Editing a minibinder against a bacterial nicotinate-nucleotide adenylyltransferase

The target was a probable nicotinate-nucleotide adenylyltransferase from bacteria, an enzyme of NAD biosynthesis. Its site combined helices, loops and short stretches of strand, which the 66-residue minibinder met mainly with its first helix and a long loop. All structures here were predicted, and the binding outcomes were computed from them, not measured.

Target sequence: MAAPLLLYGGTFDPPHAAHGRLPQLAAKAIGASRVVWIPAAQNPLRTERSAPPSDRIAMLRALLAGNADAEIDQRELQRGGPSYFVDTLRSFRAEDAKTPLRFLIGADQALQFRRWHDWESILDLADPVIAPRPPHDRLALEVVLEQLDEGQSRPGWWRGSVLDLPLDDASATKLREALSDSDEAALEAGIPESVLSVIRDRGLYGRSNA

Starting binder: MKRIMTFEEFKKERKEIKLEYAKAALEIKLKQGDLEKAKEIIKSYYDSLNEPVIDEYSFSNKIVEE

This is the structural model for those sequences.
């Protein structure tokens, strides 16, 4: 039985400590030997500006610098036009016909997963790993997922996929607010010094060395 | 059956689901008598009300079409 490959997509805008830690915990829990961080392409329907891809990659590398085994895969950023996760999975499967694929998503993502483009094909290609959102536990998330299954195809798609791990409570919006306050606030909110250094060097989120 | 959701409908649905998630979590902790965790859940829910819907994978994976 081959160890699965764990895929972790996100905007990483900015990345924070939980983005580095959570996939490692998930990989241990499911027996994955490899974890691949996949920075998302820009959503063409998004009206708010995000940090440029090169800056998000630099921050992600800084976050992961202490992890010699970390892999960052830029295929979504190198794709022209809209980039859907199902296409990412198809490209991984085209490169490796047999390795089981797992993908890590948070609770909020799981609760709207049926809205993802071609979500049923995603499940044909890979199995989820779902992180509950602290302070909520696995049971609460499963209750809501069960309710959302009523009258839908693929009921129970999430069964056996919800992690039972402690998780930090952070969000990109709170992190940007902390960055506006001070370096100390940003560190308290979960932005590691290595990432904060990149943010300042590149003048991101209203911060600079000046 | 449902048409393809607009981005505003997506955001409204996310907000409703977050409320249902928080309600389920709170009910469980109240039944367990864990008042400190119940307080954490309430705080977390209020904090989440200020979060914009910027989940790139959910949004990039296509919720909105006009």
């Amino acid at each position: 039985m081959a160890a699965p490959l764990l895929l972790y997509g996100g905007t990483f805008d900015p990345p924070h400590a939980a983005h580095g830690r959570l996939p490692q915990l998930a990989a241990k829990a499911i027996g994955a030997s490899r974890v691949v961080w996949i920075p998302a392409a820009q959503n063409p329907l998004r009206t708010e500006r995000s940090a440029p891809p090169s800056d998000r990659i630099a921050m992600l590398r800084a976050l992961l610098a202490g992890n010699a085994d970390a892999e960052i895969d830029q295929r979504e950023l190198q794709r022209g036009g809209p980039s859907y996760f199902v296409d990412t999975l198809r490209s991984f499967r085209a490169e490796d016909a047999k390795t089981p694929l797992r993908f890590l998503i948070g609770a909020d993502q799981a609760l709207q997963f049926r809205r993802w483009h071609d979500w049923e094909s995603i499940l044909d290609l890979a199995d989820p790993v779902i992180a509950p959102r602290p302070p909520h536990d696995r049971l609460a998330l499963e209750v809501v997922l069960e309710q959302l299954d009523e009258g839908q195809s693929r009921p129970g798609w999430w069964r056996g996929s919800v992690l039972d791990l402690p998780l930090d409570d952070a969000s990109a919006t709170k992190l940007r607010e902390a960055l506006s306050d001070s370096d100390e606030a940003a560190l308290e909110a979960g932005i590691p010094e290595s990432v904060l250094s990149v943010i300042r060097d590149r003048g991101l989120y209203g911060r600079s060395n000046a | 059956m449902k048409r393809i959701m607009t981005f505003e409908e997506f955001k409204k649905e996310r907000k409703e689901i977050k409320l249902e998630y928080a309600k389920a979590a709170l009910e469980i902790k109240l039944k367990q008598g864990d008042l400190e965790k119940a307080k954490e859940i309430i705080k977390s829910y209020y904090d989440s009300l200020n979060e914009p819907v910027i989940d790139e994978y959910s949004f990039s994976n296509k919720i909105v079409e006009e």

Each mutant was made from, and compared with, the best binder so far, called the baseline.

1. K18R gave a large predicted gain. The lysine, in the binder's first helix, had sat near the like charge of target R133. Arginine still had that neighbour, but it also lay against target D108 and formed a salt bridge with it. That pairing probably drove the gain, which came even though binder D55 let go of target Q109 and binder S58 of target W116. This mutant became the baseline.

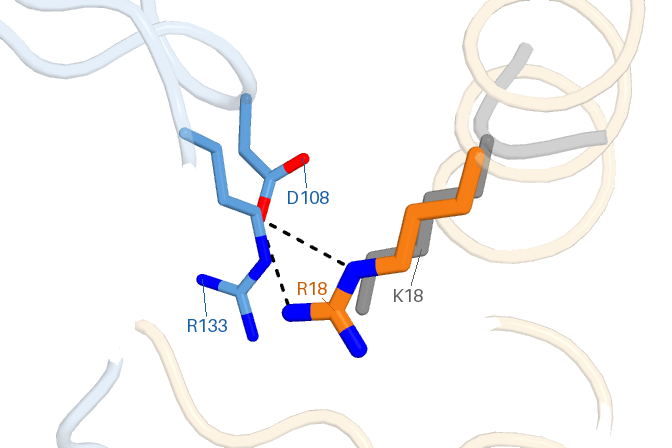
Binder edit K18R beside target D108 and R133, with the old side chain in gray, the new one in orange and target residues in blue. Throughout, dashed lines are the polar contacts of just the one model drawn; some don't hold up in repeat predictions, and the text doesn't count them.

2. E13F was predicted to impair binding. This first-helix glutamate had made a salt bridge with target R115 and a hydrogen bond to target Q112. Phenylalanine touched both residues but could supply neither bond, a likely reason for the loss. Next door, binder R14 also lost contacts with target D108 and Q112.

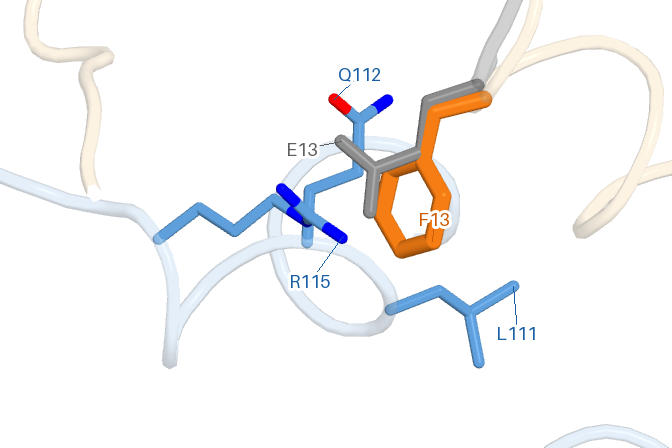
Binder edit E13F with target L111, Q112 and R115.

3. The E13Y mutant was predicted to bind worse. Tyrosine rested against target Q112 and R115, but its hydroxyl replaced neither of the glutamate's polar bonds. Binder R14 lost the same contacts as before, and binder K62 parted from target R115.

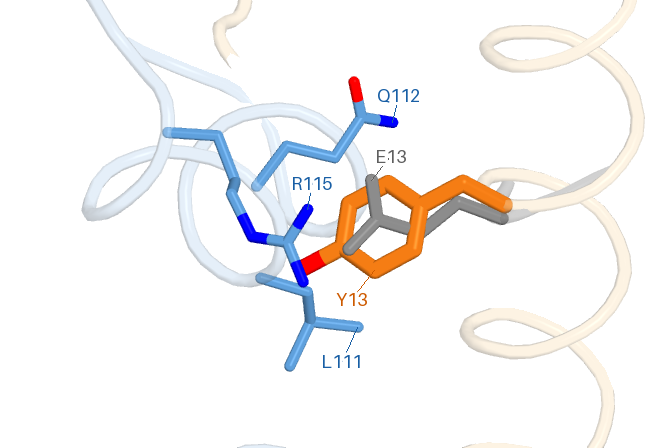
Binder edit E13Y with target L111, Q112 and R115.

4. E20W was predicted to be deleterious. The glutamate, further along the first helix, had only grazed target V144, whereas tryptophan lay against both V144 and L148. Meanwhile binder A24 lost contact with target A140. The bulky ring may have won its hydrophobic contacts at the expense of the helix's fit one turn away.

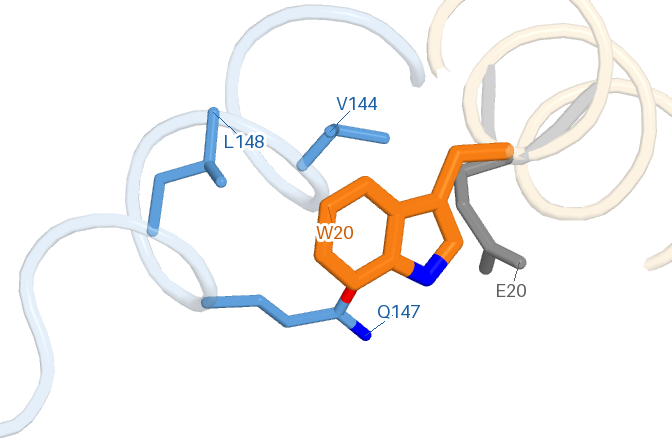
Binder edit E20W near target V144, Q147 and L148.

5. E56L brought a predicted loss. In the binder's long loop, the glutamate had touched target T11 and formed a salt bridge with target R46. Leucine stayed against R46 and reached target N43, but gave up T11 and the charge pairing. Nonpolar contact was apparently a poor substitute in this polar spot.

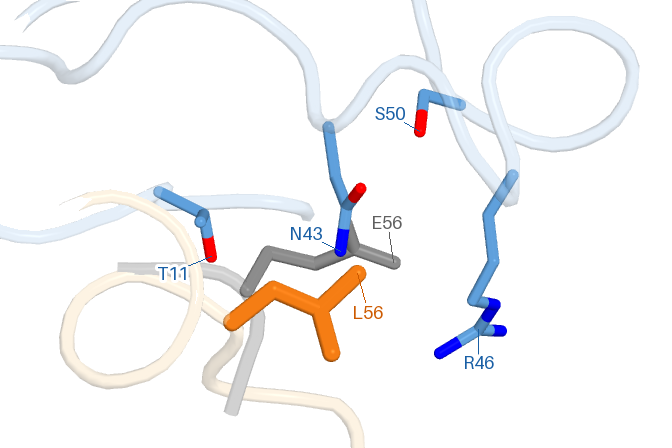
Binder edit E56L among target T11, N43, R46 and S50.

6. E13L was predicted to be damaging. Leucine kept contact with target Q112 and R115 without the hydrogen bond or salt bridge, and binder R14 again lost contacts with target D108 and Q112. Since aliphatic and aromatic replacements fared alike, the missing carboxylate seemed a better explanation than ring bulk.

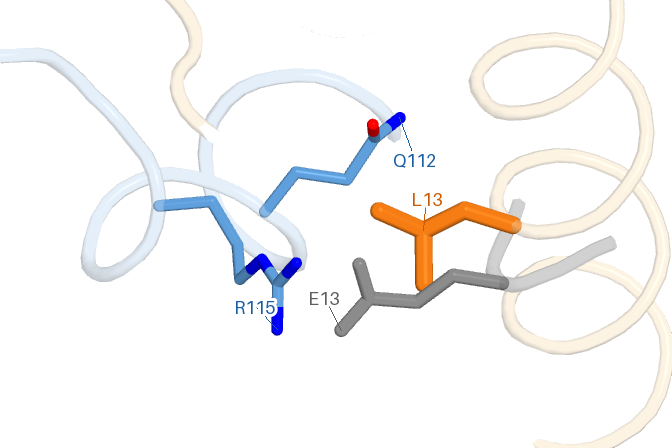
Binder edit E13L with target Q112 and R115.

7. With E51K, the design was predicted to bind worse. In the baseline this loop glutamate had just brushed target K174, and the lysine found no stable partner. Binder S58 gained a hydrogen bond to target W116, while binder K62 left target Q112. A positive charge near K174 may have been unwelcome, though such faint contacts did not settle the cause.

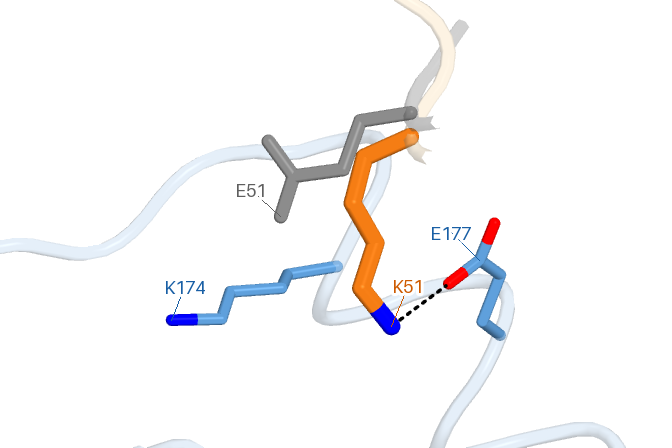
Binder edit E51K near target K174 and E177.

8. N61G was predicted to be neutral. The loop asparagine had hydrogen-bonded to the backbone of target F85 and H117 and leaned on target W116, whereas glycine held no lasting contact. Other contacts rearranged, with binder F10 gaining a backbone hydrogen bond to target Q112 and contact with target R115, which may have compensated. The edit was not kept.

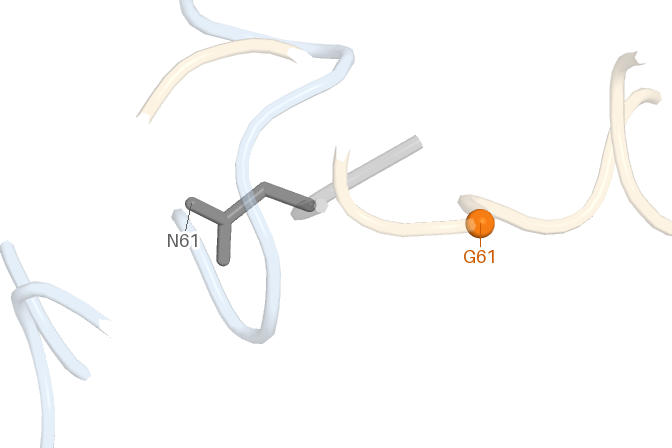
Binder edit N61G, with the old binder overlaid on the new pose and no target residue near enough to draw.

9. F10K produced a large predicted loss. The first-helix phenylalanine had only skimmed target Q112, and lysine made similarly faint contact with target L45 and Q112. Yet the pose shifted: binder Y57 left target G9, G10 and W116 for Y8, and binder S58 and F59 found new partners. The ring may have supported the binder's own fold, since its direct contacts could not explain so large an effect.

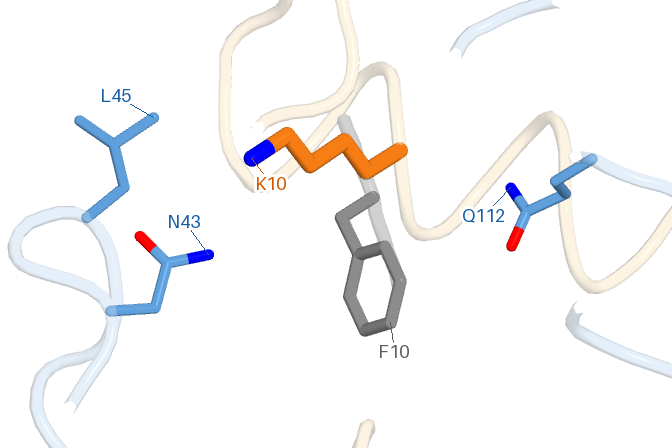
Binder edit F10K with target N43, L45 and Q112.

10. K62Y was predicted to improve binding. The loop lysine had lain against target Q112 and R115. Tyrosine kept Q112 and both touched and hydrogen-bonded to target W116, so a ring with a polar tip seemed to suit this spot. The loop also settled differently: binder Y57 traded target G10 for I105, binder S58 bonded to the backbone of target S83, and binder S60 met target P82. This mutant, carrying K18R/K62Y, became the baseline.

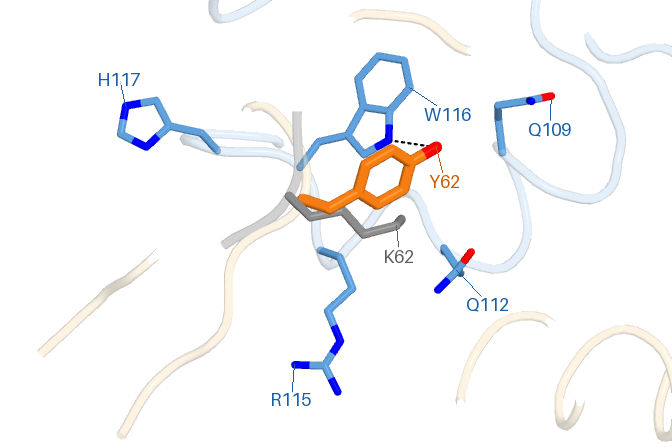
Binder edit K62Y among target Q109, Q112, R115, W116 and H117.

11. K37H left predicted binding essentially unchanged. The lysine, in the binder's second helix, had made only glancing contact with target P135, and histidine made none that persisted. There was probably little to lose at this edge of the interface, and the baseline stood.

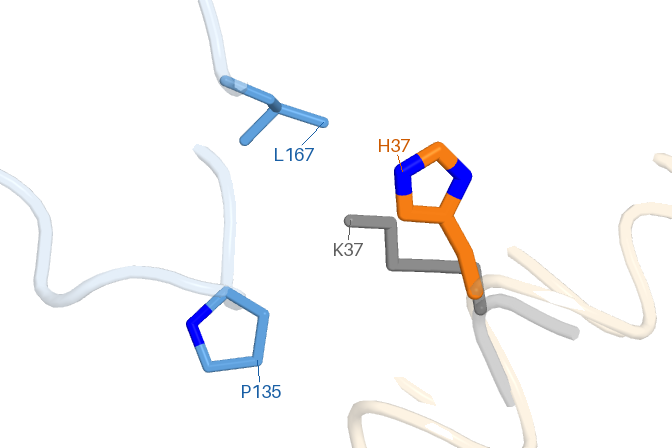
Binder edit K37H near target P135 and L167.

12. I63E was predicted to be tolerated, without a gain. At this strand position both residues touched target H117 and shared a main-chain hydrogen bond with target R115. Glutamate added a hydrogen bond to H117, and binder D47 gained a salt bridge with target K174. The new bonds may only have repaid the cost of taking charged groups out of water. The edit was not carried forward.

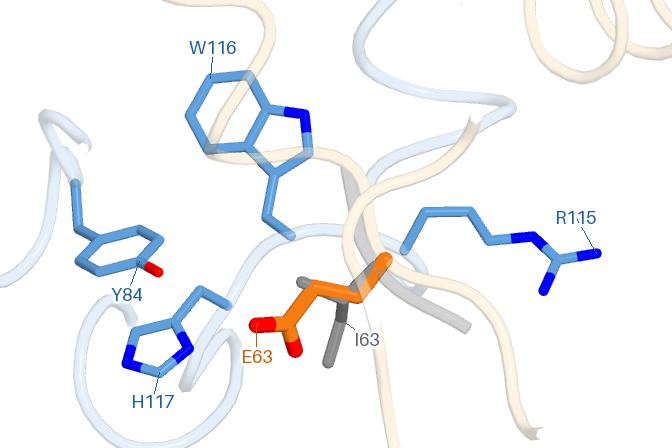
Binder edit I63E with target Y84, R115, W116 and H117.

13. For I17A, the prediction was neutral. The first-helix isoleucine had touched target L111 and Q112, and alanine retained only L111. Binder E13 lost its hydrogen bond to Q112 and its close packing with target R115, and binder R14 lost its salt bridge with target D108. The contacts did not explain why this cost so little. The baseline kept I17.

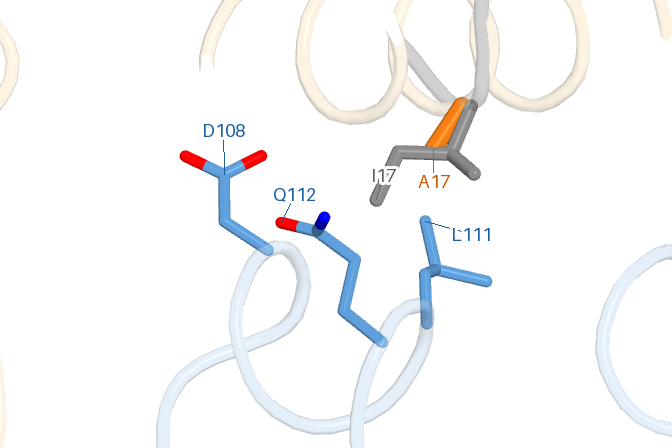
Binder edit I17A with target D108, L111 and Q112.

14. N61K was predicted to impair binding. Lysine formed a salt bridge with target E76 and touched target F85 and W116, but lost the asparagine's hydrogen bonds. Glycine had shed those harmlessly in the earlier baseline, so the likelier problem was a long side chain displacing the loop. Consistent with that, binder E56 and Y57 lost their bonds to the backbone of target T11 and G9, respectively.

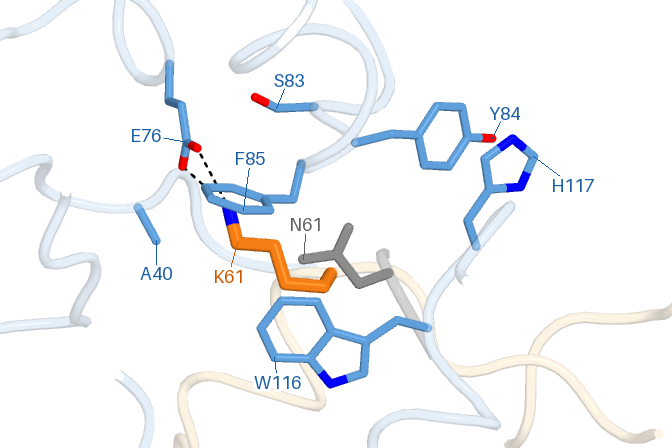
Binder edit N61K with target residues including E76, F85, W116 and H117.

15. F59Y made no appreciable difference to predicted binding. The loop phenylalanine had no consistent target contact in the baseline, while tyrosine reached target L45. That contact was apparently too peripheral to matter, and the edit was not kept.

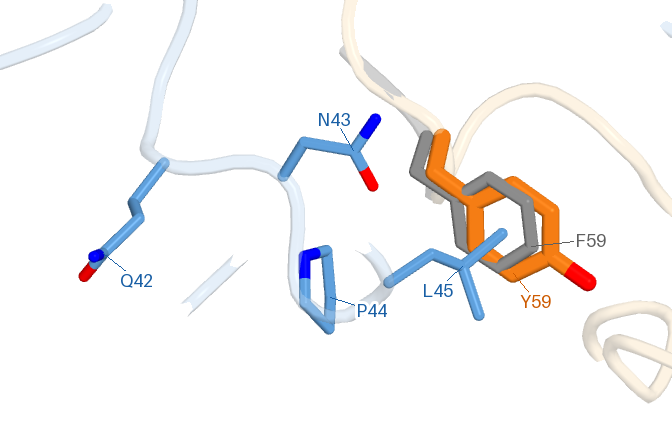
Binder edit F59Y beside target Q42, N43, P44 and L45.

The best design overall was K18R/K62Y, which had a confidently modelled interface and was predicted to bind far better than the start.

Final binder: MKRIMTFEEFKKERKEIRLEYAKAALEIKLKQGDLEKAKEIIKSYYDSLNEPVIDEYSFSNYIVEE

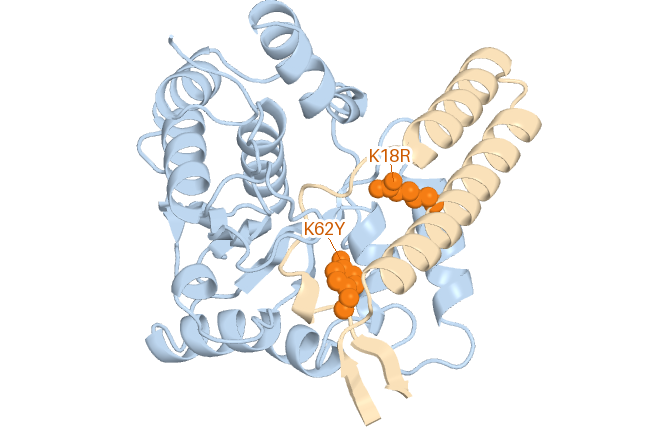
The whole final complex, with the target in pale blue, the binder in pale orange and the side chains changed by K18R/K62Y as orange spheres.

For this target, the predictions favored arginine at binder position 18 to pair with target D108, tyrosine at 62 against target W116, and glutamate at 13 facing target Q112 and R115. They also favored keeping binder F10, E20, E51 and E56 over the replacements tried. Binder Y21, set among target A107, L111, H136 and L141, and binder Y57, against target F85, I105 and W116, looked like aromatic anchors, although neither was edited. Binder positions 17, 37, 59 and 63 each tolerated a substitution, and 61 accepted glycine. The predictions argued against hydrophobic replacements for the binder's glutamates at 13, 20 and 56, and against lysine at 10, 51 or 61, even where the edit added a contact.